This site asks a binder to cover exposed hydrophobic side chains while accommodating the arginines and glutamates around them, whose charges are costly to bury without a partner. The target is the molybdopterin synthase sulfur carrier subunit from Gammaproteobacteria, and the binder is a helical miniprotein of 84 residues.

Target sequence: MTALTVRFFASLRETVGVAEFDVEVDPPTLAGLRSALATRLTPEQFRAIDVADVRIAVNQAIVQGETPLRPGDEVAFLPRVTGG

Starting binder sequence: SEIKDLLKYLKLLFQLYQQGDKESIKTIVESLMSFDPSANYSAEAIDELIDSIKKDKELRKEIKKNPKEFKEIFKELKKWKKQQ

Predicted structure:
Amino acid sequence: MTALTVRFFASLRETVGVAEFDVEVDPPTLAGLRSALATRLTPEQFRAIDVADVRIAVNQAIVQGETPLRPGDEVAFLPRVTGG
Amino acid sequence: SEIKDLLKYLKLLFQLYQQGDKESIKTIVESLMSFDPSANYSAEAIDELIDSIKKDKELRKEIKKNPKEFKEIFKELKKWKKQQ
């Protein structure tokens, strides 16, 4: 299990109800994080973050695909930048 | 604090812009000003944000690399300021 911090920006923060929380993830990948969030969040909250419009950053860097994660990593979820 | 979170959000929004997500600078500023949907940013708060952008270590580097884009960001923020 790998302990990560997840963070939510803008409208996602409102939908999830908190700005951040810690989560244990196995395997330590974005797919493993997705599985942990599916368990931790309500179905409604999970649907809001598990869409193509939501972008993901690891340690302040936007990522494009599957990424290995390390203990203490911060994973941020951003709503799509509108107008584009 | 809110300013620090706004600076983090701006850094991520600018990365999305540079990665070819086809966002305009106007859209980045609109997204930034919608960071907290319940907040209305005063003219003084926008001035503080502009000063904070210019003083942030990482954003100062981005300003030097991307002077035209940040000139436009500041123009858009000043437009928001006048609407307040």

All structures here are computed, and each mutation's effect is inferred from a model's assessment of the interface rather than measured. Each candidate is made from, and compared with, the best sequence so far, called the working design.

## Candidate 1: D21E and F35M

With D21E and F35M, predicted affinity rises sharply. In a binder loop, Glu21 keeps the salt bridge that Asp21 makes with target Arg55 and also reaches Arg80. On binder helix 2, Met35 still lies against target Phe9, adding contact with Arg13 and a backbone-to-backbone hydrogen bond with Ala10. Glutamate's reach and methionine's flexibility may both help, though their contributions cannot be separated. Both mutations enter the working design.

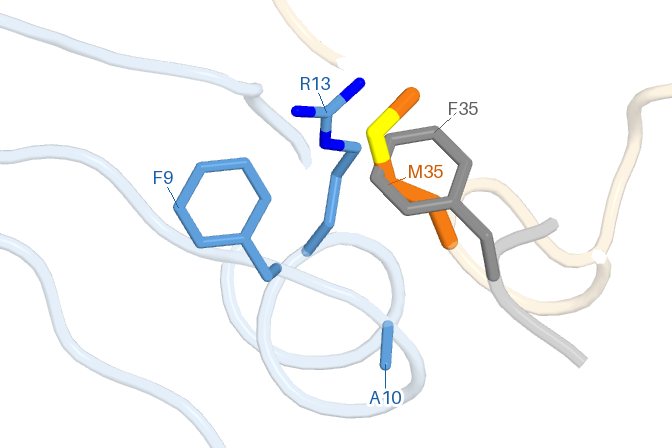
F35M, with the old side chain gray, the new one orange, and target Phe9, Ala10 and Arg13 blue. Each close-up shows one of several predicted models, with close polar atoms joined by dashes; the text follows the consensus of the predictions, so the two can differ.

## Candidate 2: L16Y

L16Y is predicted to impair binding severely. Leu16, on binder helix 1, rests against target Arg55 and Ile62. Tyrosine keeps Arg55 but trades Ile62 for Val81, suggesting that its long, polar-tipped ring cannot settle where leucine fits. Leu16 stays.

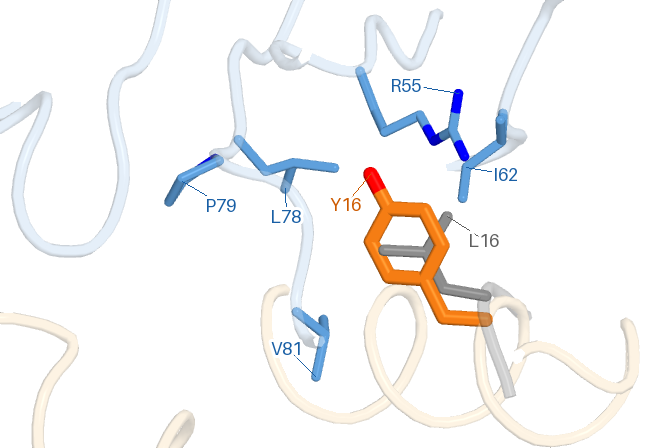
L16Y with target Arg55, Ile62 and Val81.

## Candidate 3: Q15K and L16F

Predicted affinity is lower with Q15K and L16F. On binder helix 1, Gln15 hydrogen-bonds to the target backbone at Gln60 and Ile62, whereas lysine keeps only the bond to Gln60. An amide can both donate and accept hydrogen bonds, while lysine's amine only donates. Binder Phe16 keeps leucine's partners and adds target Leu78, but binder Leu12 loses target Phe9. Either the missing bond or the added bulk could be responsible, and neither mutation is kept.

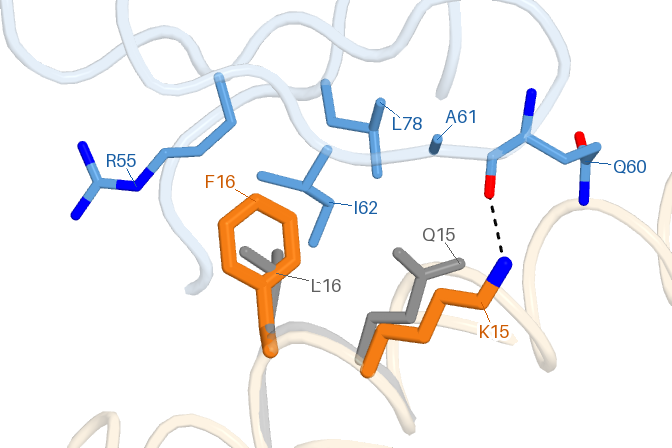
Q15K and L16F with target Arg55, Gln60, Ile62 and Leu78.

## Candidate 4: K22L and E30Y

Combining K22L with E30Y makes predicted affinity fall steeply. In the working design, loop residue Lys22 only grazes target Val81, and Glu30 on helix 2 has no lasting partner. The variant cannot be placed reliably on the target, so contacts do not explain the loss. The pair is dropped.

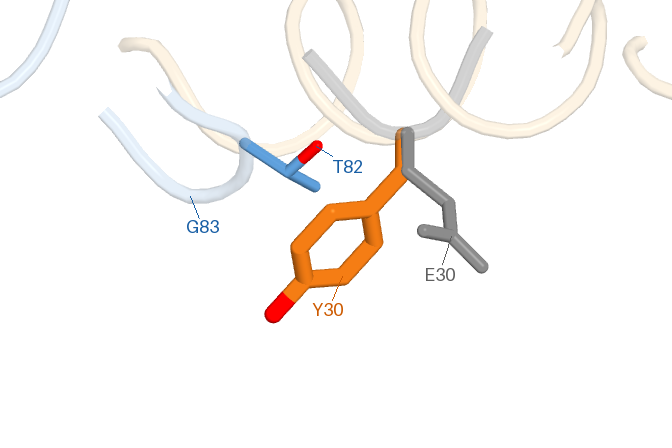
E30Y, overlaid on the working design's pose, with target Thr82 and Gly83.

## Candidate 5: M35Y and P37V

M35Y and P37V together are predicted to impair binding. Binder Tyr35 still meets target Phe9 and Arg13 but lacks the backbone hydrogen bond to Ala10. In the following binder loop, Pro37 touches target Ala10 and Glu14, while valine touches only Glu14. Binder Asp5 also loses its salt bridge to target Arg13. New contacts elsewhere, with target Ala10 and Val81, apparently fail to compensate, and the working design stands.

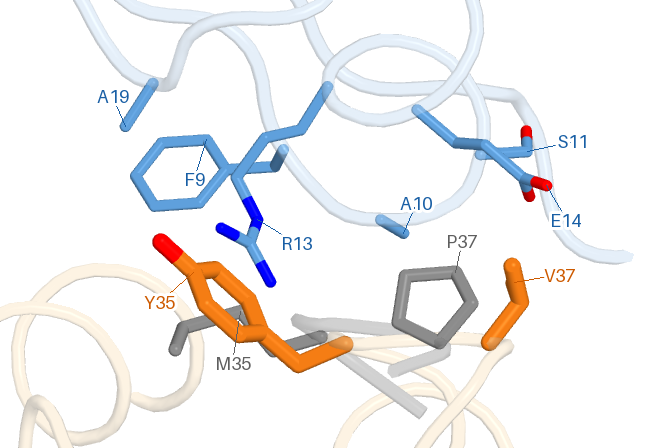
M35Y and P37V with target Phe9, Ala10, Arg13 and Glu14.

## Candidate 6: Q15M and S31A

For Q15M with S31A, predicted affinity is much lower. The binder gives up Gln15, with its bonds to the target backbone, and Ser31 on helix 2, which only brushes target Thr82. Methionine cannot replace the amide's hydrogen bonding, a plausible cause, but the variant's binding mode is too uncertain to confirm this. Neither mutation goes forward.

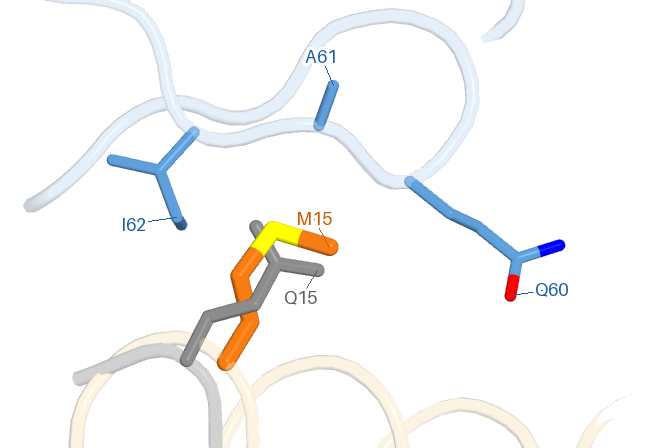
Q15M with target Gln60, Ala61 and Ile62.

## Candidate 7: Y9R and S34Y

Predicted affinity falls heavily with Y9R and S34Y. Tyr9, on binder helix 1, covers target Phe9 and Leu78, while Ser34 on helix 2 scarcely reaches target Ala10. No dependable complex emerges for the variant. Putting a charge against hydrophobic residues is probably costly, although the larger residue at 34 may also interfere. Both are set aside.

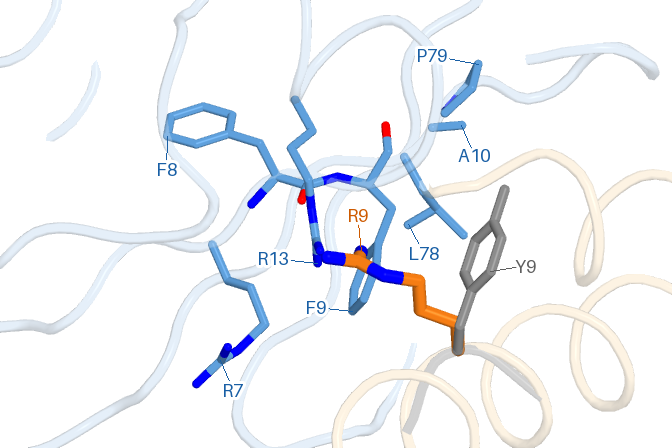
Y9R, superimposed on the working design's pose, with target Arg7, Phe9, Arg13 and Leu78.

## Candidate 8: K22F and S31D

K22F plus S31D is predicted to impair binding greatly. Binder Lys22 and Ser31 make only glancing contact with Val81 and Thr82, respectively, in the target's tail. A bulky ring or a partly buried carboxylate might fit poorly there, but the variant's placement is uncertain, so the cause stays open. The working design is unchanged.

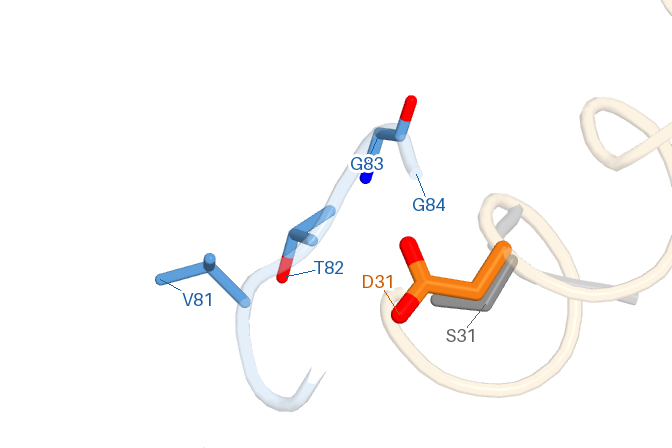
S31D, overlaid on the working design's pose, with target Val81 through Gly84.

## Candidate 9: K8L and K22E

K8L and K22E leave predicted affinity about the same. Lys8, on binder helix 1, touches target Gln60 and pairs with Glu74, but sits near the like charge of Arg7. Leucine removes both attraction and repulsion, and contacts target Phe9 and Gln60. Binder Glu22, Thr27 and Ser31 settle against target Val81, while binder Leu12 loses target Phe9. Gains and losses may cancel, and the pair is not adopted.

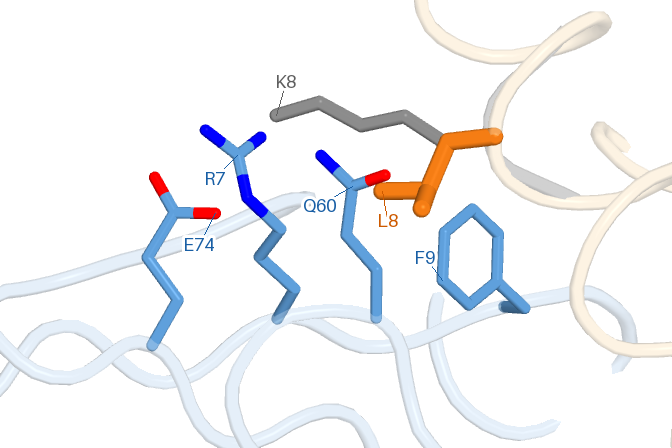
K8L with target Arg7, Phe9, Gln60 and Glu74.

## Candidate 10: Q15N and P37E

With Q15N and P37E, predicted affinity is far lower. Binder Asn15 retains an amide but is a methylene shorter, and the bonds to the target backbone disappear. Binder Glu37 loses proline's contact with target Ala10 and, along with its neighbor Asp36, places negative charge near target Glu14. Short reach and repulsion are both credible causes. Gln15 and Pro37 remain.

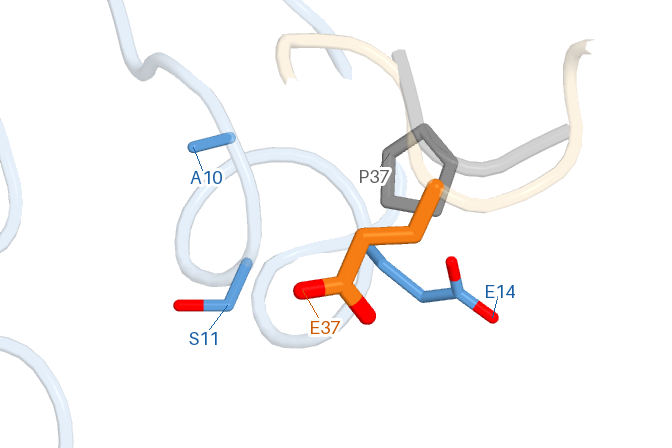
P37E with target Ala10, Ser11 and Glu14.

## Candidate 11: K22I

K22I is predicted to improve binding. Where lysine merely skims target Val81, isoleucine nestles against it, and pairing these branched hydrophobic side chains likely shields both from water. Nearby, binder Glu21 takes over from Leu16 in packing against target Arg55. The earlier leucine and phenylalanine at 22 each came with a second mutation, so their own effects remain unknown. K22I joins the working design.

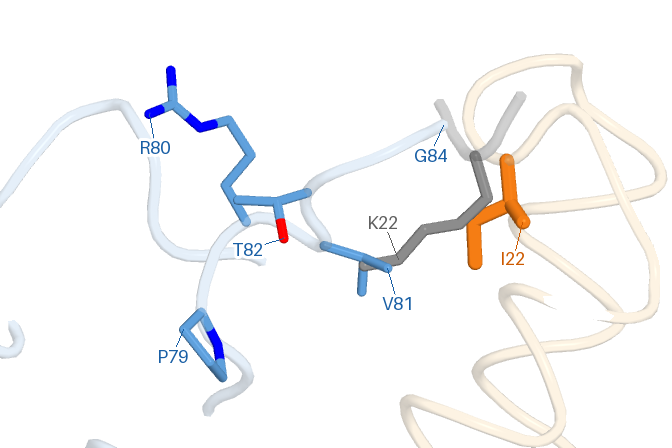
K22I with target Arg80, Val81 and Thr82.

## Candidate 12: E23L

Predicted affinity is essentially unchanged by E23L. Neither glutamate nor leucine at this binder loop position holds a consistent contact with the target, so the added hydrophobic surface presumably has nothing to cover. Glu23 stays.

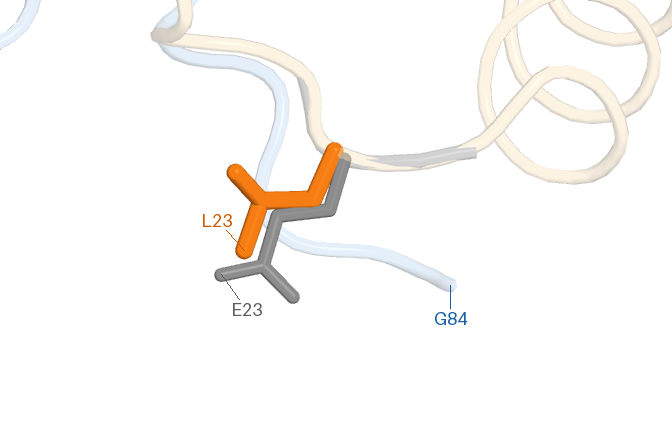
E23L with target Gly84.

## Candidate 13: K8R and L12M

Predicted affinity rises with K8R and L12M, both on binder helix 1. Arg8 preserves lysine's contacts with target Gln60 and Glu74 and now lies against target Arg7. Despite their like charges, the flat ends of arginines can stack. Binder Met12 keeps leucine's contacts with target Phe9, Ala57, Gln60 and Leu78 and exchanges Ile62 for Ala76, perhaps following the sheet more closely. Binder Glu2 also gains a salt bridge to target Arg13. Neither mutation can be credited alone, and both are carried forward.

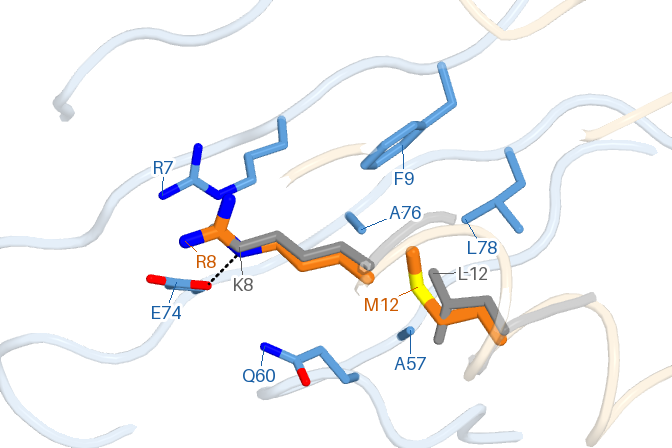
K8R and L12M with target Arg7, Phe9, Gln60, Glu74 and Ala76.

## Candidate 14: Q15A and E21Q

Q15A with E21Q gives much lower predicted affinity. Binder Ala15 has no amide to bond to the target backbone and hardly reaches target Ile62. Binder Gln21 still hydrogen-bonds to target Arg55, but the salt bridge is gone. Either loss could matter, and both mutations are discarded.

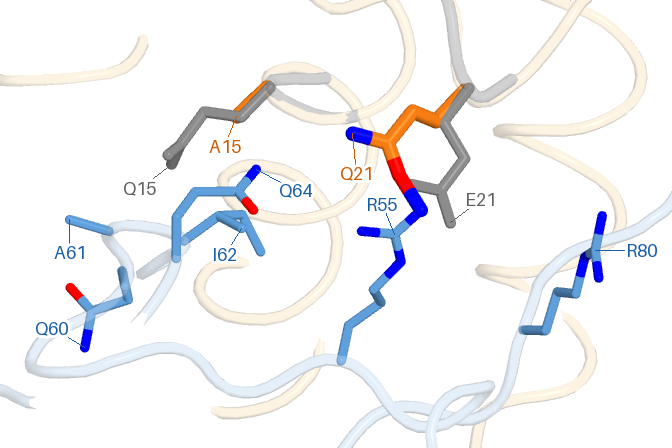
Q15A and E21Q with target Arg55, Gln60 and Ile62.

## Candidate 15: Q19V and E58H

After Q19V and E58H, predicted affinity holds roughly level. Gln19 on binder helix 1 and Glu58 on helix 4 lie at the fringe of the interface, just reaching target Ile62 and Gln60, respectively. Their replacements make no persistent contact, and there seems to be little to lose. Neither is retained.

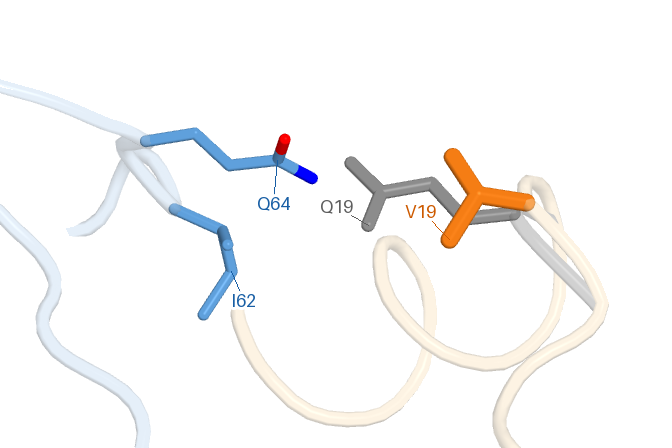
Q19V with target Ile62 and Gln64.

## Candidate 16: D5Y

D5Y makes predicted affinity fall sharply. Asp5, on binder helix 1, forms salt bridges with target Arg7 and Arg13. Tyrosine instead hydrogen-bonds to target Arg7 and Glu20 and touches Arg7, Phe9 and Ala19, while binder Met35 loses target Arg13. The broader contact apparently cannot replace charge pairing, so Asp5 stays.

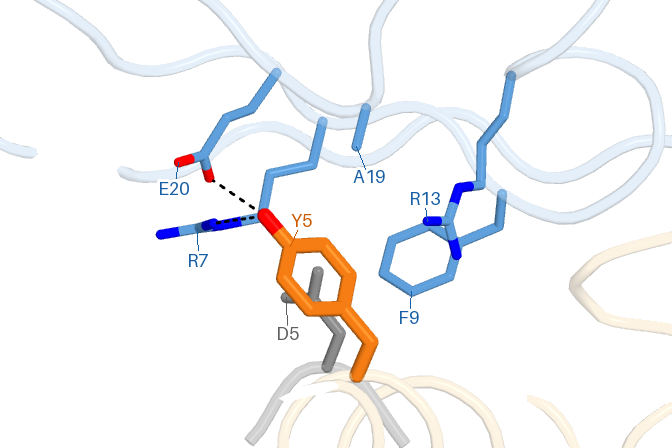
D5Y with target Arg7, Phe9, Arg13, Ala19 and Glu20.

## Candidate 17: D5E

D5E is predicted to impair binding. Binder Glu5 keeps the salt bridge to target Arg13, but loses the one to Arg7 and approaches the target's negative Glu20. Length as well as charge seems to matter here, and the mutation is not kept.

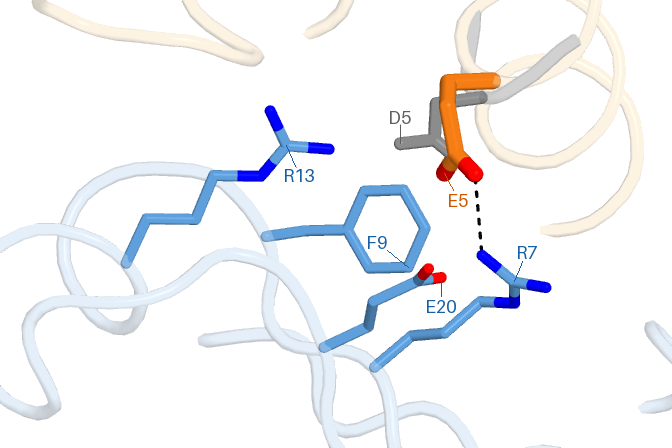
D5E with target Arg7, Arg13 and Glu20.

## The resulting design

Candidate 13 is the best of the series. It carries K8R, L12M, D21E, K22I and F35M, and its predicted affinity is far higher than that of the starting binder, with a confidently modelled interface.

Final binder sequence: SEIKDLLRYLKMLFQLYQQGEIESIKTIVESLMSMDPSANYSAEAIDELIDSIKKDKELRKEIKKNPKEFKEIFKELKKWKKQQ

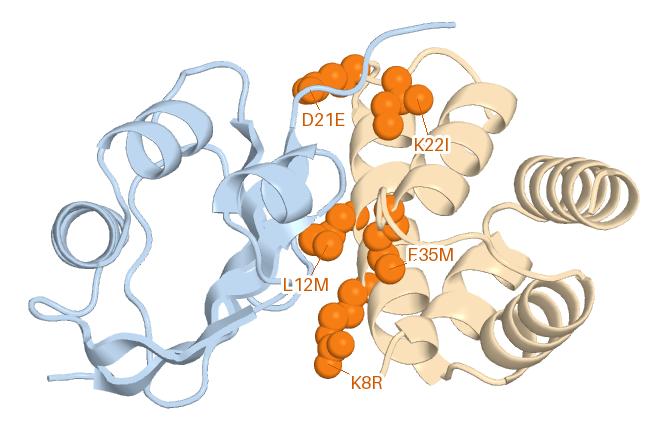
The final complex, with the target pale blue, the binder pale orange, and side chains that differ from the start as orange spheres.

The predictions favor a binder whose first helix lays hydrophobic side chains across the target's sheet: Tyr9 and Met12 over target Phe9 and Leu78, and Leu16 against target Ile62. Beside them, binder Gln15 supplies an amide long enough to reach the target backbone. Every candidate replacing it has lower predicted affinity, although each also carries another mutation. On the flanks, the favored binder sets a branched Ile22 against target Val81, a flexible Met35 against target Phe9 and Arg13, and Pro37 against target Ala10.

Around this core, the predictions favor acids matched in length to the target's arginines: a short Asp5 for Arg7 and Arg13 and, less certainly, a longer Glu21 for Arg55. Binder Arg8 pairs with target Glu74. The clearest things to avoid in the binder are tyrosine at 16 and tyrosine or glutamate at 5. Paired mutations also caution against a positive charge at 9 and extra negative charge near target Glu14, while the substitutions tried at fringe positions 19, 23 and 58 offer no predicted gain.